# Editing a minibinder against a tail fiber assembly protein

Target, a tail fiber assembly protein from Enterobacteriaceae: MTTYFSATTRGFYPDAFKSDYDAAGTWPADAIEVTDAQWKEYTGAAPDGKQLGSDSSGAPVWVDIPSLPSDVLYEQELNEINSDYEKDISDLVLKYSRAGLFDDGTEASKKAELFSALQARQTKYTSDLNELDIKYGA

Starting binder, 84 residues: SDYKFVRATVRFKAKRRFRVASYKVFDENGKEIEVGGNAAIPSDPDVPSGFNVYTDALDVRYTLIFQVPASAKSIRLEFEIEEQ

Structure prediction before any mutation:
């Protein structure tokens, strides 16, 4: 089977599927032919600490997984903190609403517990943000 | 020849940079089969098509095309995902 590799996309492109890639507009301009042995190796499991990359000729090779820049890591961790907070707040709001809608005589005590849980969650969020700023020197 | 095409749409979603580290194809009897070839076509042309590399995109969709033995009645795909 004839297969190509693109250093730009780090993908493999079998010739048999060229019409599908052309229809999608995604056949790479820098495609180079690779051997069946290269295809088998570099579509298989990467060695520990390695990912698929390219050499100076555009051929596939295993390369070290690069460290992300600290500003990218900060943004990823911040997005995760915010996402987890929004999910947890949404869950608390739902429980608060259900305490009233399905009141079995415990609405006031359930809402008091949920208000305390909300305050604790907001304290955790502030702590998580502060720890993140310390970790990245902000 | 003795192969047929199978097309599938898959979505990968993660909280962190991730990679599709490997995949396997199984037949209706649960036996792993060797594909004749495959293609991974992203729905967004700016998304890299490559597997086994960490990507910044956290929500990606692909059309996958596989050549499987013509005798296969159904297939199951199994993906290994690694987050960075």
């Amino acid at each position: 089977m004839t297969t190509y590799f693109s250093a730009t996309t780090r993908g493999f492109y079998p010739d048999a599927f060229k019409s599908d890639y052309d229809a999608a507009g995604t056949w790479p301009a820098d495609a180079i032919e690779v051997t069946d042995a290269q295809w088998k190796e570099y579509t298989g499991a990467a060695p520990d600490g390695k990912q698929l990359g390219s050499d100076s000729s555009g051929a596939p090779v295993w390369v070290d997984i690069p460290s992300l820049p600290s500003d990218v890591l900060y943004e990823q961790e911040l997005n995760e903190i915010n996402s987890d907070y929004e999910k947890d707040i949404s869950d608390l709001v739902l429980k608060y609403s259900r305490a009233g809608l399905f009141d079995d005589g415990t609405e006031a005590s359930k809402k008091a517990e949920l208000f305390s849980a909300l305050q604790a969650r907001q304290t955790k969020y502030t702590s998580d943000l502060n720890e993140l700023d310390i970790k990245y020197g902000a | 020849s003795d192969y047929k095409f199978v097309r599938a749409t898959v979505r990968f979603k993660a909280k962190r940079r991730f990679r599709v580290a490997s995949y396997k194809v199984f037949d209706e009897n649960g036996k792993e089969i060797e594909v004749g070839g495959n293609a991974a076509i992203p729905s967004d042309p700016d998304v890299p098509s490559g597997f086994n590399v960490y990507t910044d995109a956290l929500d990606v969709r692909y059309t996958l095309i596989f050549q499987v033995p013509a005798s296969a009645k159904s297939i199951r795909l199994e993906f290994e995902i690694e987050e960075q």

The target site includes an aromatic patch around Tyr13, Phe17 and Tyr21, a strand running from Lys50 to Leu52, and a helix bearing acidic Glu80 and Asp84. The starting binder meets these with strands and loops. All structures and outcomes here come from computational prediction, so real binding may differ.

Each variant is compared with the parent, the best design so far. Target residues are identified as such below; all others belong to the binder.

## 1. N38P and S49T

Q: Do the loop edits N38P and S49T make the binder less sticky?

A: No, it is predicted to be stickier. Thr49 keeps serine's hydrogen bond to target Tyr13 and adds packing against target Gly11 and Tyr13. Position 38 trades a faint contact with target Pro14 for faint ones with target Trp39 and Thr43. Extra packing or a stiffer loop may help. Both edits carry forward.

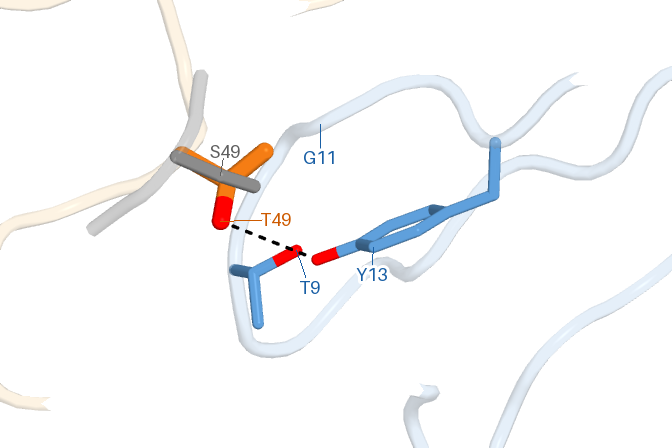
S49T beside target Thr9, Gly11 and Tyr13, with the old side chain gray, the new one orange and target residues blue. Only one of the repeated predictions is pictured each time, with dashes for its possible hydrogen bonds; some don't hold up in repeat predictions, and the text doesn't count them.

## 2. T9P and T49G

Q: After T9P and T49G, does the binder attach better?

A: Yes, in the model it does. Gly49 gives up threonine's contacts for a backbone-to-backbone hydrogen bond with target Thr9, which Gly50 previously made. Glycine's flexibility may suit this approach. Binder position 9, in the first strand, has no steady contact before or after, but could act indirectly. This variant becomes the parent.

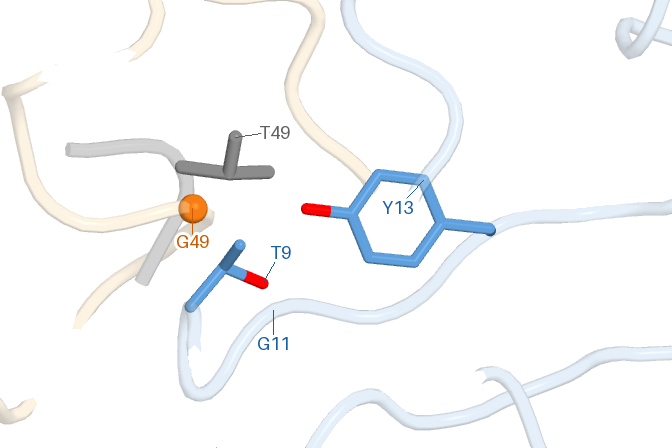
T49G beside target Thr9, Gly11 and Tyr13.

## 3. P38F and I41N

Q: How do P38F and I41N affect the bound state?

A: It is predicted to be destabilised. Phe38 gains packing on target Thr43 and backbone hydrogen bonds. In the third strand, however, Ile41 rested against target Asp20 and Tyr21, whereas polar Asn41 only grazes that tyrosine. Arg7 also loses its salt bridge to target Asp20. These losses may outweigh the gains.

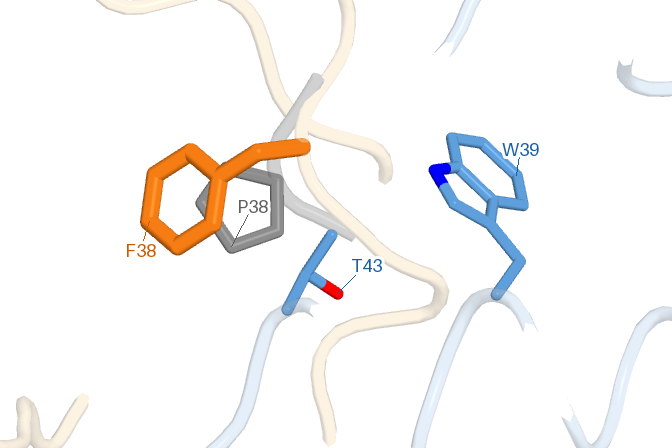
P38F beside target Trp39 and Thr43.

## 4. I41K and P45Y

Q: Is I41K with P45Y harmful or helpful?

A: Very harmful, the prediction suggests. Loop residue Pro45 hardly met the target, while Tyr45 lies against target Thr9, Gly11 and Tyr13. But Lys41 loses isoleucine's packing, and the Arg7 salt bridge disappears again. Position 41 may need a nonpolar side chain.

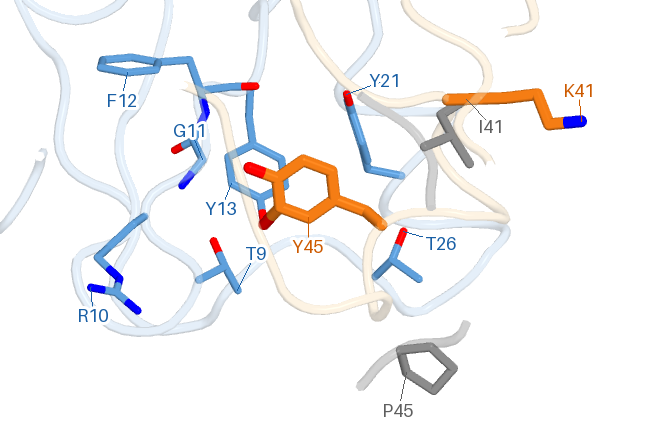
P45Y and I41K, with the old binder laid onto the new pose, near target Thr9 to Tyr13, Tyr21 and Thr26.

## 5. F51H and Q67K

Q: Does the variant with F51H and Q67K lose or gain affinity?

A: It loses much predicted affinity. His51, in a loop, gains a hydrogen bond to the backbone of target Thr43. In the fourth strand, Gln67 packed against target Met1, which Lys67 only brushes. Lost packing or the cost of burying polar groups could be responsible.

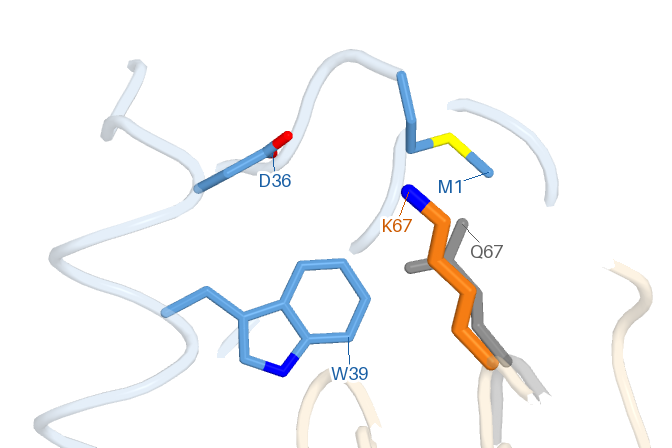
Q67K beside target Met1, Asp36 and Trp39.

## 6. R17L and P45R

Q: If we make R17L and P45R, do we lose affinity?

A: Yes, computed affinity falls. Loop residue Leu17 keeps arginine's contact with target Leu68 and adds a backbone hydrogen bond to target Gln76. Arg45 finds no steady partner, and Pro42 loses its packing on target Thr26, perhaps because Pro45 helped shape that stretch.

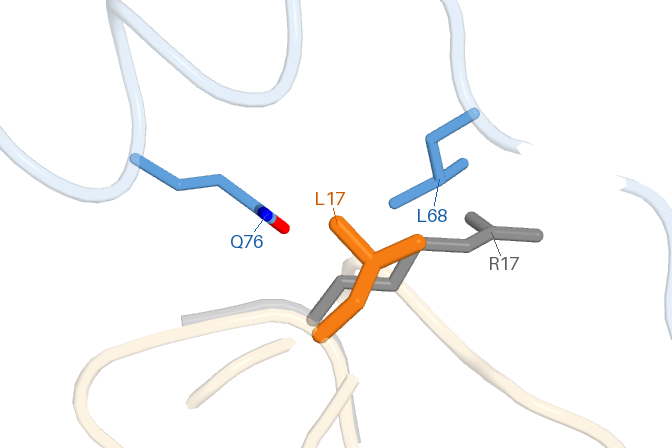
R17L beside target Leu68 and Gln76.

## 7. R17Q and Y23S

Q: With R17Q and Y23S, is the binder less sticky?

A: No, it is modelled as about equally sticky. Gln17 still leans on target Leu68. Tyr23, in the second strand, only skimmed target Thr43, so shrinking it to serine probably sacrifices little. The parent stays.

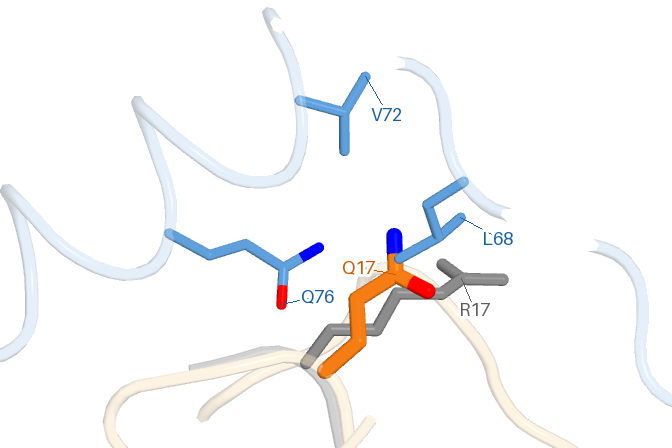
R17Q beside target Leu68, Val72 and Gln76.

## 8. R17K and Q67M

Q: Does the binder attach better after R17K and Q67M?

A: No, it is predicted to attach far less well. Lys17 loses the contact with target Leu68. Met67 still packs against target Met1 but lacks glutamine's polar amide. Elsewhere, Gly37 loses its hydrogen bond to target Thr43, and Ala39 its packing on target Trp39. Either edit could be responsible.

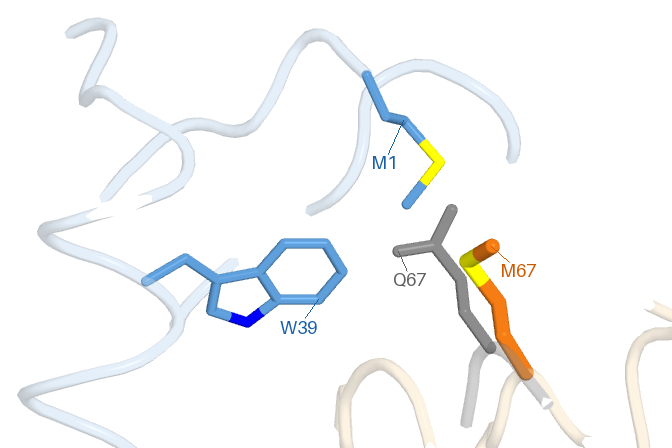
Q67M beside target Met1 and Trp39.

## 9. R16H and R19K

Q: What do R16H and R19K do to the bound state?

A: They destabilise it in the model. His16 loses the loop's salt bridge to target Glu80, and Lys19, in the second strand, loses the hydrogen bond to the backbone of target Lys50. Arginine's reach and multiple hydrogen-bond donors may matter at either position.

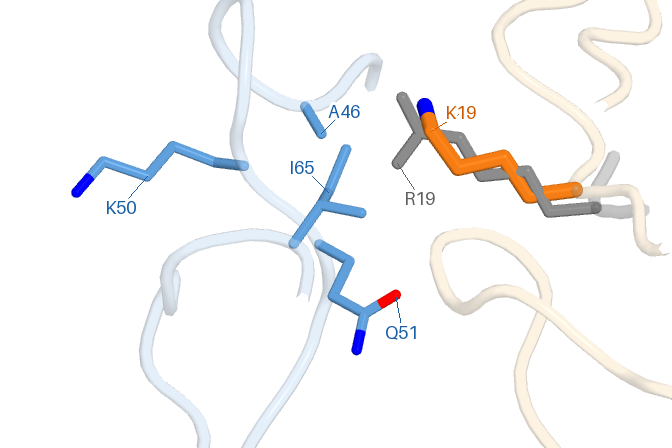
R19K beside target Ala46, Lys50, Gln51 and Ile65.

## 10. R7K and Y23Q

Q: Are R7K and Y23Q harmful or helpful together?

A: Neither, by prediction. Lys7, in the first strand, preserves both the packing on target Phe17 and the salt bridge to target Asp20, suggesting that either long, positive side chain serves. Gln23 adds a hydrogen bond to the backbone of target Thr43, without evident net benefit. Neither edit is kept.

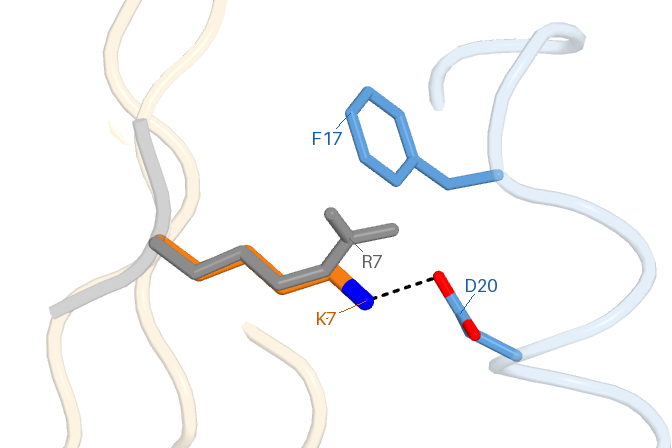
R7K beside target Phe17 and Asp20.

## 11. G49S and I65L

Q: Is affinity gained or lost with G49S and I65L?

A: Predicted affinity is lost. Ser49 keeps the backbone bond to target Thr9 and adds a hydrogen bond to target Tyr13. Leu65, in the fourth strand, now reaches target Tyr21 as well as target Phe17. Phe5, Arg7 and Gly37 each lose a contact, however, so local gains may disturb the wider fit.

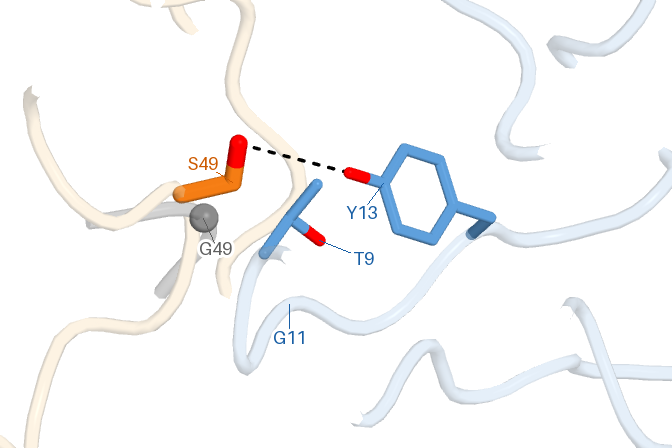
G49S beside target Thr9, Gly11 and Tyr13.

## 12. R19Q and G49V

Q: Do R19Q and G49V cost us affinity?

A: Yes, it is expected to fall. Val49 packs against target Gly11 and Tyr13, much as threonine did, but loses the backbone bond to target Thr9. The shorter Gln19 loses arginine's bond to target Lys50. The new packing apparently does not compensate.

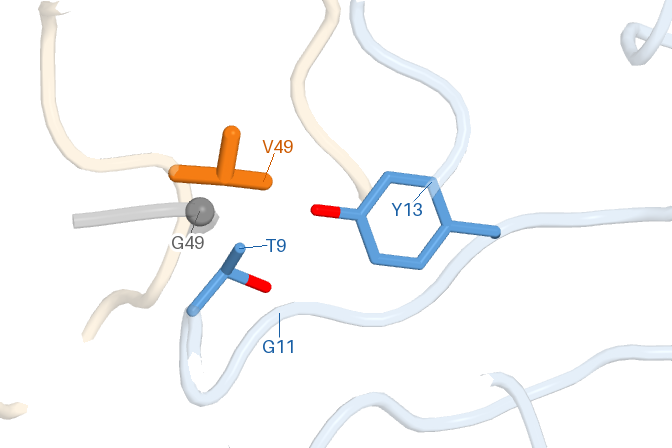
G49V beside target Thr9, Gly11 and Tyr13.

## 13. R7I and G49H

Q: Does the binder become less sticky with R7I and G49H?

A: Yes, it is predicted to be far less sticky. No reliable pose emerges, so the new contacts are unknown. Isoleucine cannot replace Arg7's salt bridge to target Asp20, and histidine might crowd the place where Gly49 met target Thr9, but both explanations are conjecture.

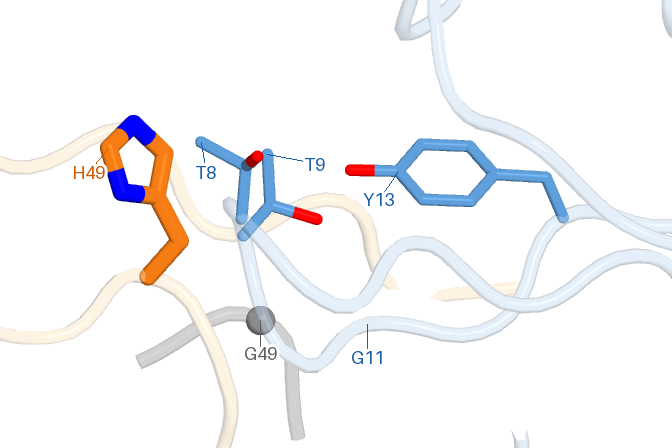
G49H with target Thr8, Thr9, Gly11 and Tyr13.

## 14. A39T and I41T

Q: Do A39T and I41T improve attachment?

A: No, modelled attachment is much weaker. Thr39 keeps alanine's contact with target Pro14 but exchanges target Trp39 for target Phe12. Thr41 hydrogen-bonds to target Tyr21 but stops packing on target Asp20, while Ala40 loses its backbone bond to that tyrosine. The third strand may suit nonpolar side chains better.

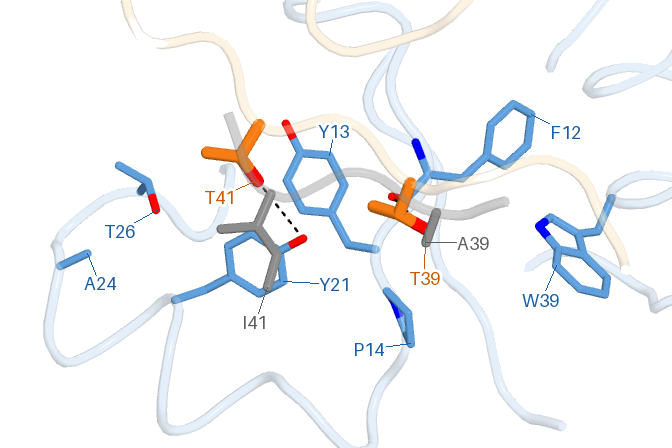
A39T and I41T among target Phe12, Pro14, Tyr21 and Trp39.

## 15. Y23W and I65V

Q: How does the bound state respond to Y23W and I65V?

A: The computed bound state is less stable. Trp23 makes no lasting contact despite its size, and Val65 keeps isoleucine's contact with target Phe17. Phe5 and Arg7 lose packing while Pro42 and Pro45 gain some, so the contacts offer no clear cause.

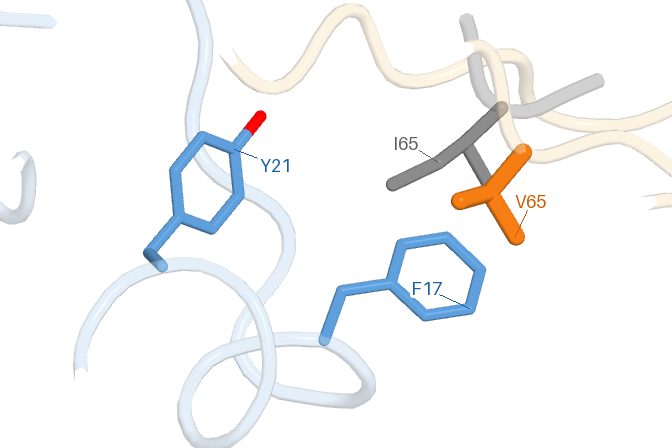
I65V beside target Phe17 and Tyr21.

## 16. F5H and P45L

Q: Does F5H with P45L harm or help?

A: It harms predicted binding. In the first strand, Phe5 lay against target Met1 and Phe17; the more polar His5 keeps only the latter. Leu45 packs on target Thr26, which proline merely brushed. Contacts lost by Arg7, Gly37 and Ala39 may contribute, though others form.

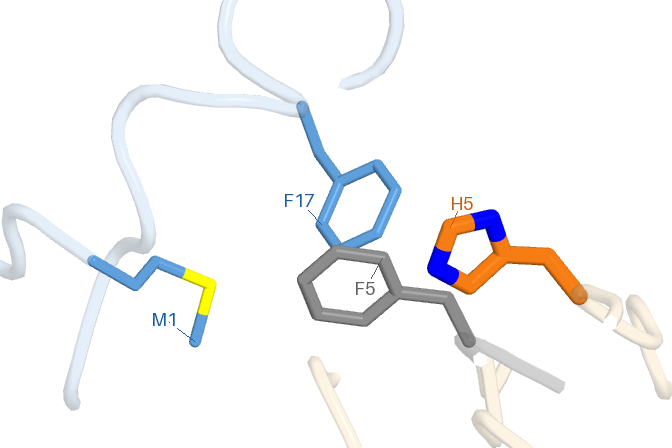
F5H beside target Met1 and Phe17.

## 17. G49S and T55S

Q: Does affinity rise or fall with G49S and T55S?

A: It falls in the model. Ser49 again adds a hydrogen bond to target Tyr13, while loop position 55 has no steady contact either way. Pro42 loses packing on target Thr26. A second setback with serine suggests that glycine's backbone freedom is worth more than the extra bond.

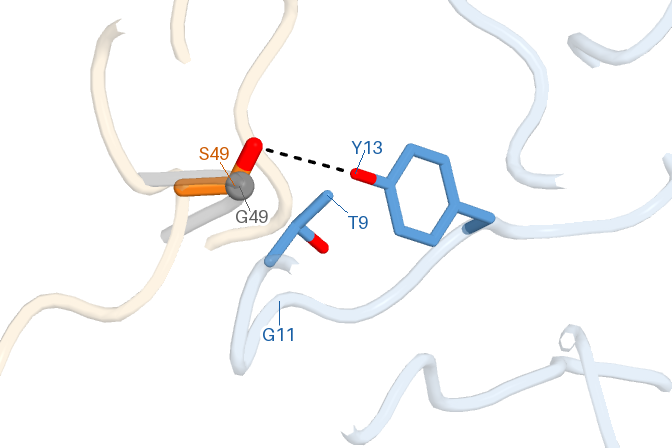
G49S beside target Thr9, Gly11 and Tyr13.

## 18. F5V and A40I

Q: If we make F5V and A40I, do we lose affinity?

A: No, predicted affinity is roughly kept. Val5 loses phenylalanine's packing, while Ile40 retains the backbone hydrogen bond to target Tyr21. Arg7, Gly37 and Ala39 lose the same contacts as in variant 16, so those losses alone do not explain that result. The parent stays.

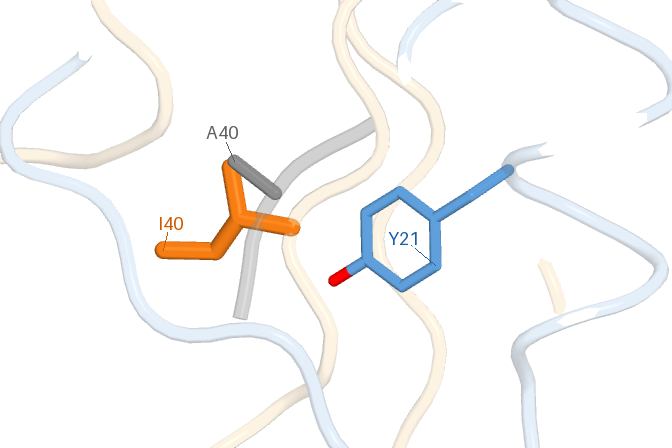
A40I beside target Tyr21.

## 19. Y54F and I65E

Q: Do Y54F and I65E leave the binder less sticky?

A: No, it is predicted to be stickier. The pose shifts, and Glu65 leaves target Phe17 to pack against target Tyr21 and Thr26, hydrogen-bonding to the threonine. Glutamate's carbon stem and polar tip plausibly suit that pair. Tyr3 now covers target Phe17, and Phe5 moves to target Asp20 and Tyr21. Loop residue Phe54 keeps the packing on target Ile65 and gains a backbone bond to target Gln51, also seen in losing variants. Both edits are kept, and neither can claim sole credit.

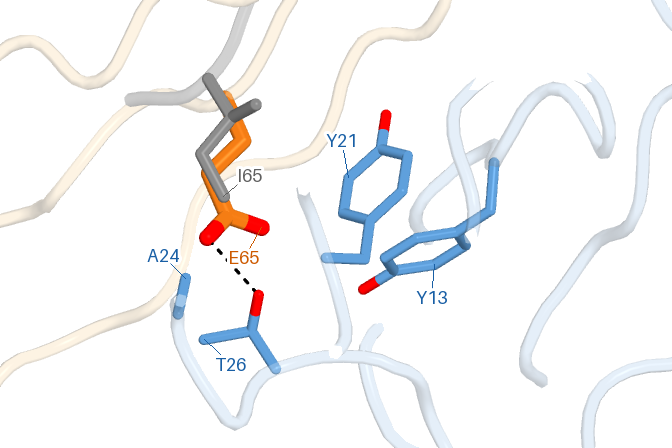
I65E, with the old binder laid onto the new pose, near target Tyr13, Tyr21, Ala24 and Thr26.

## The resulting design

Variant 19 is the best overall: SDYKFVRAPVRFKAKRRFRVASYKVFDENGKEIEVGGPAAIPSDPDVPGGFNVFTDALDVRYTLEFQVPASAKSIRLEFEIEEQ

It carries T9P, N38P, S49G, Y54F and I65E. It is predicted to bind far better than the starting design, and its interface is modelled with confidence.

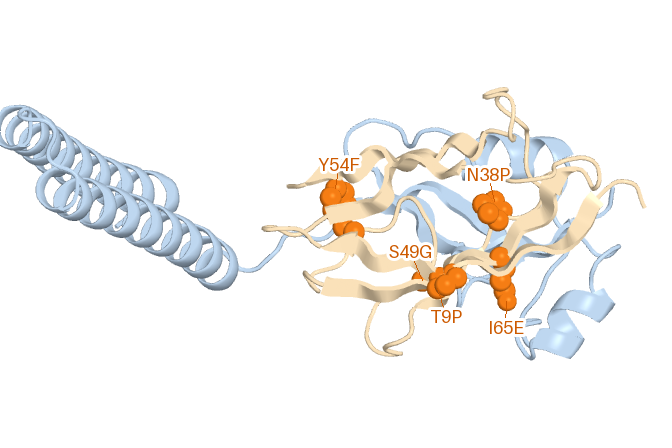
The whole final complex, with the target pale blue, the binder pale orange and side chains that differ from the start as orange spheres.

## What this target wants

Because edits came in pairs, preferences at single positions are inferences. The predictions favor backbone pairing by the binder's loops: in the final pose, Pro38, Gly50 and Asn52 bond to target Phe12, Thr9 and Leu52, respectively. Glycine appears best at 49.

Around the aromatic patch, they favor small Ala39, nonpolar Ile41 and rings at 3 and 5, although one variant tolerates Val5. Glu65 and Gln67 combine packing with hydrogen bonds. Elsewhere, they favor a ring at 54 against target Ile65, and arginines at 16 and 19 to reach target Glu80 and the backbone of target Lys50. Position 17 needs to reach target Leu68, as arginine and glutamine do.

The predictions argue against polar residues at 39 and 41, side chains at 49, and replacing Pro45 or Gln67. They also discourage adding a local contact at the expense of the wider fit.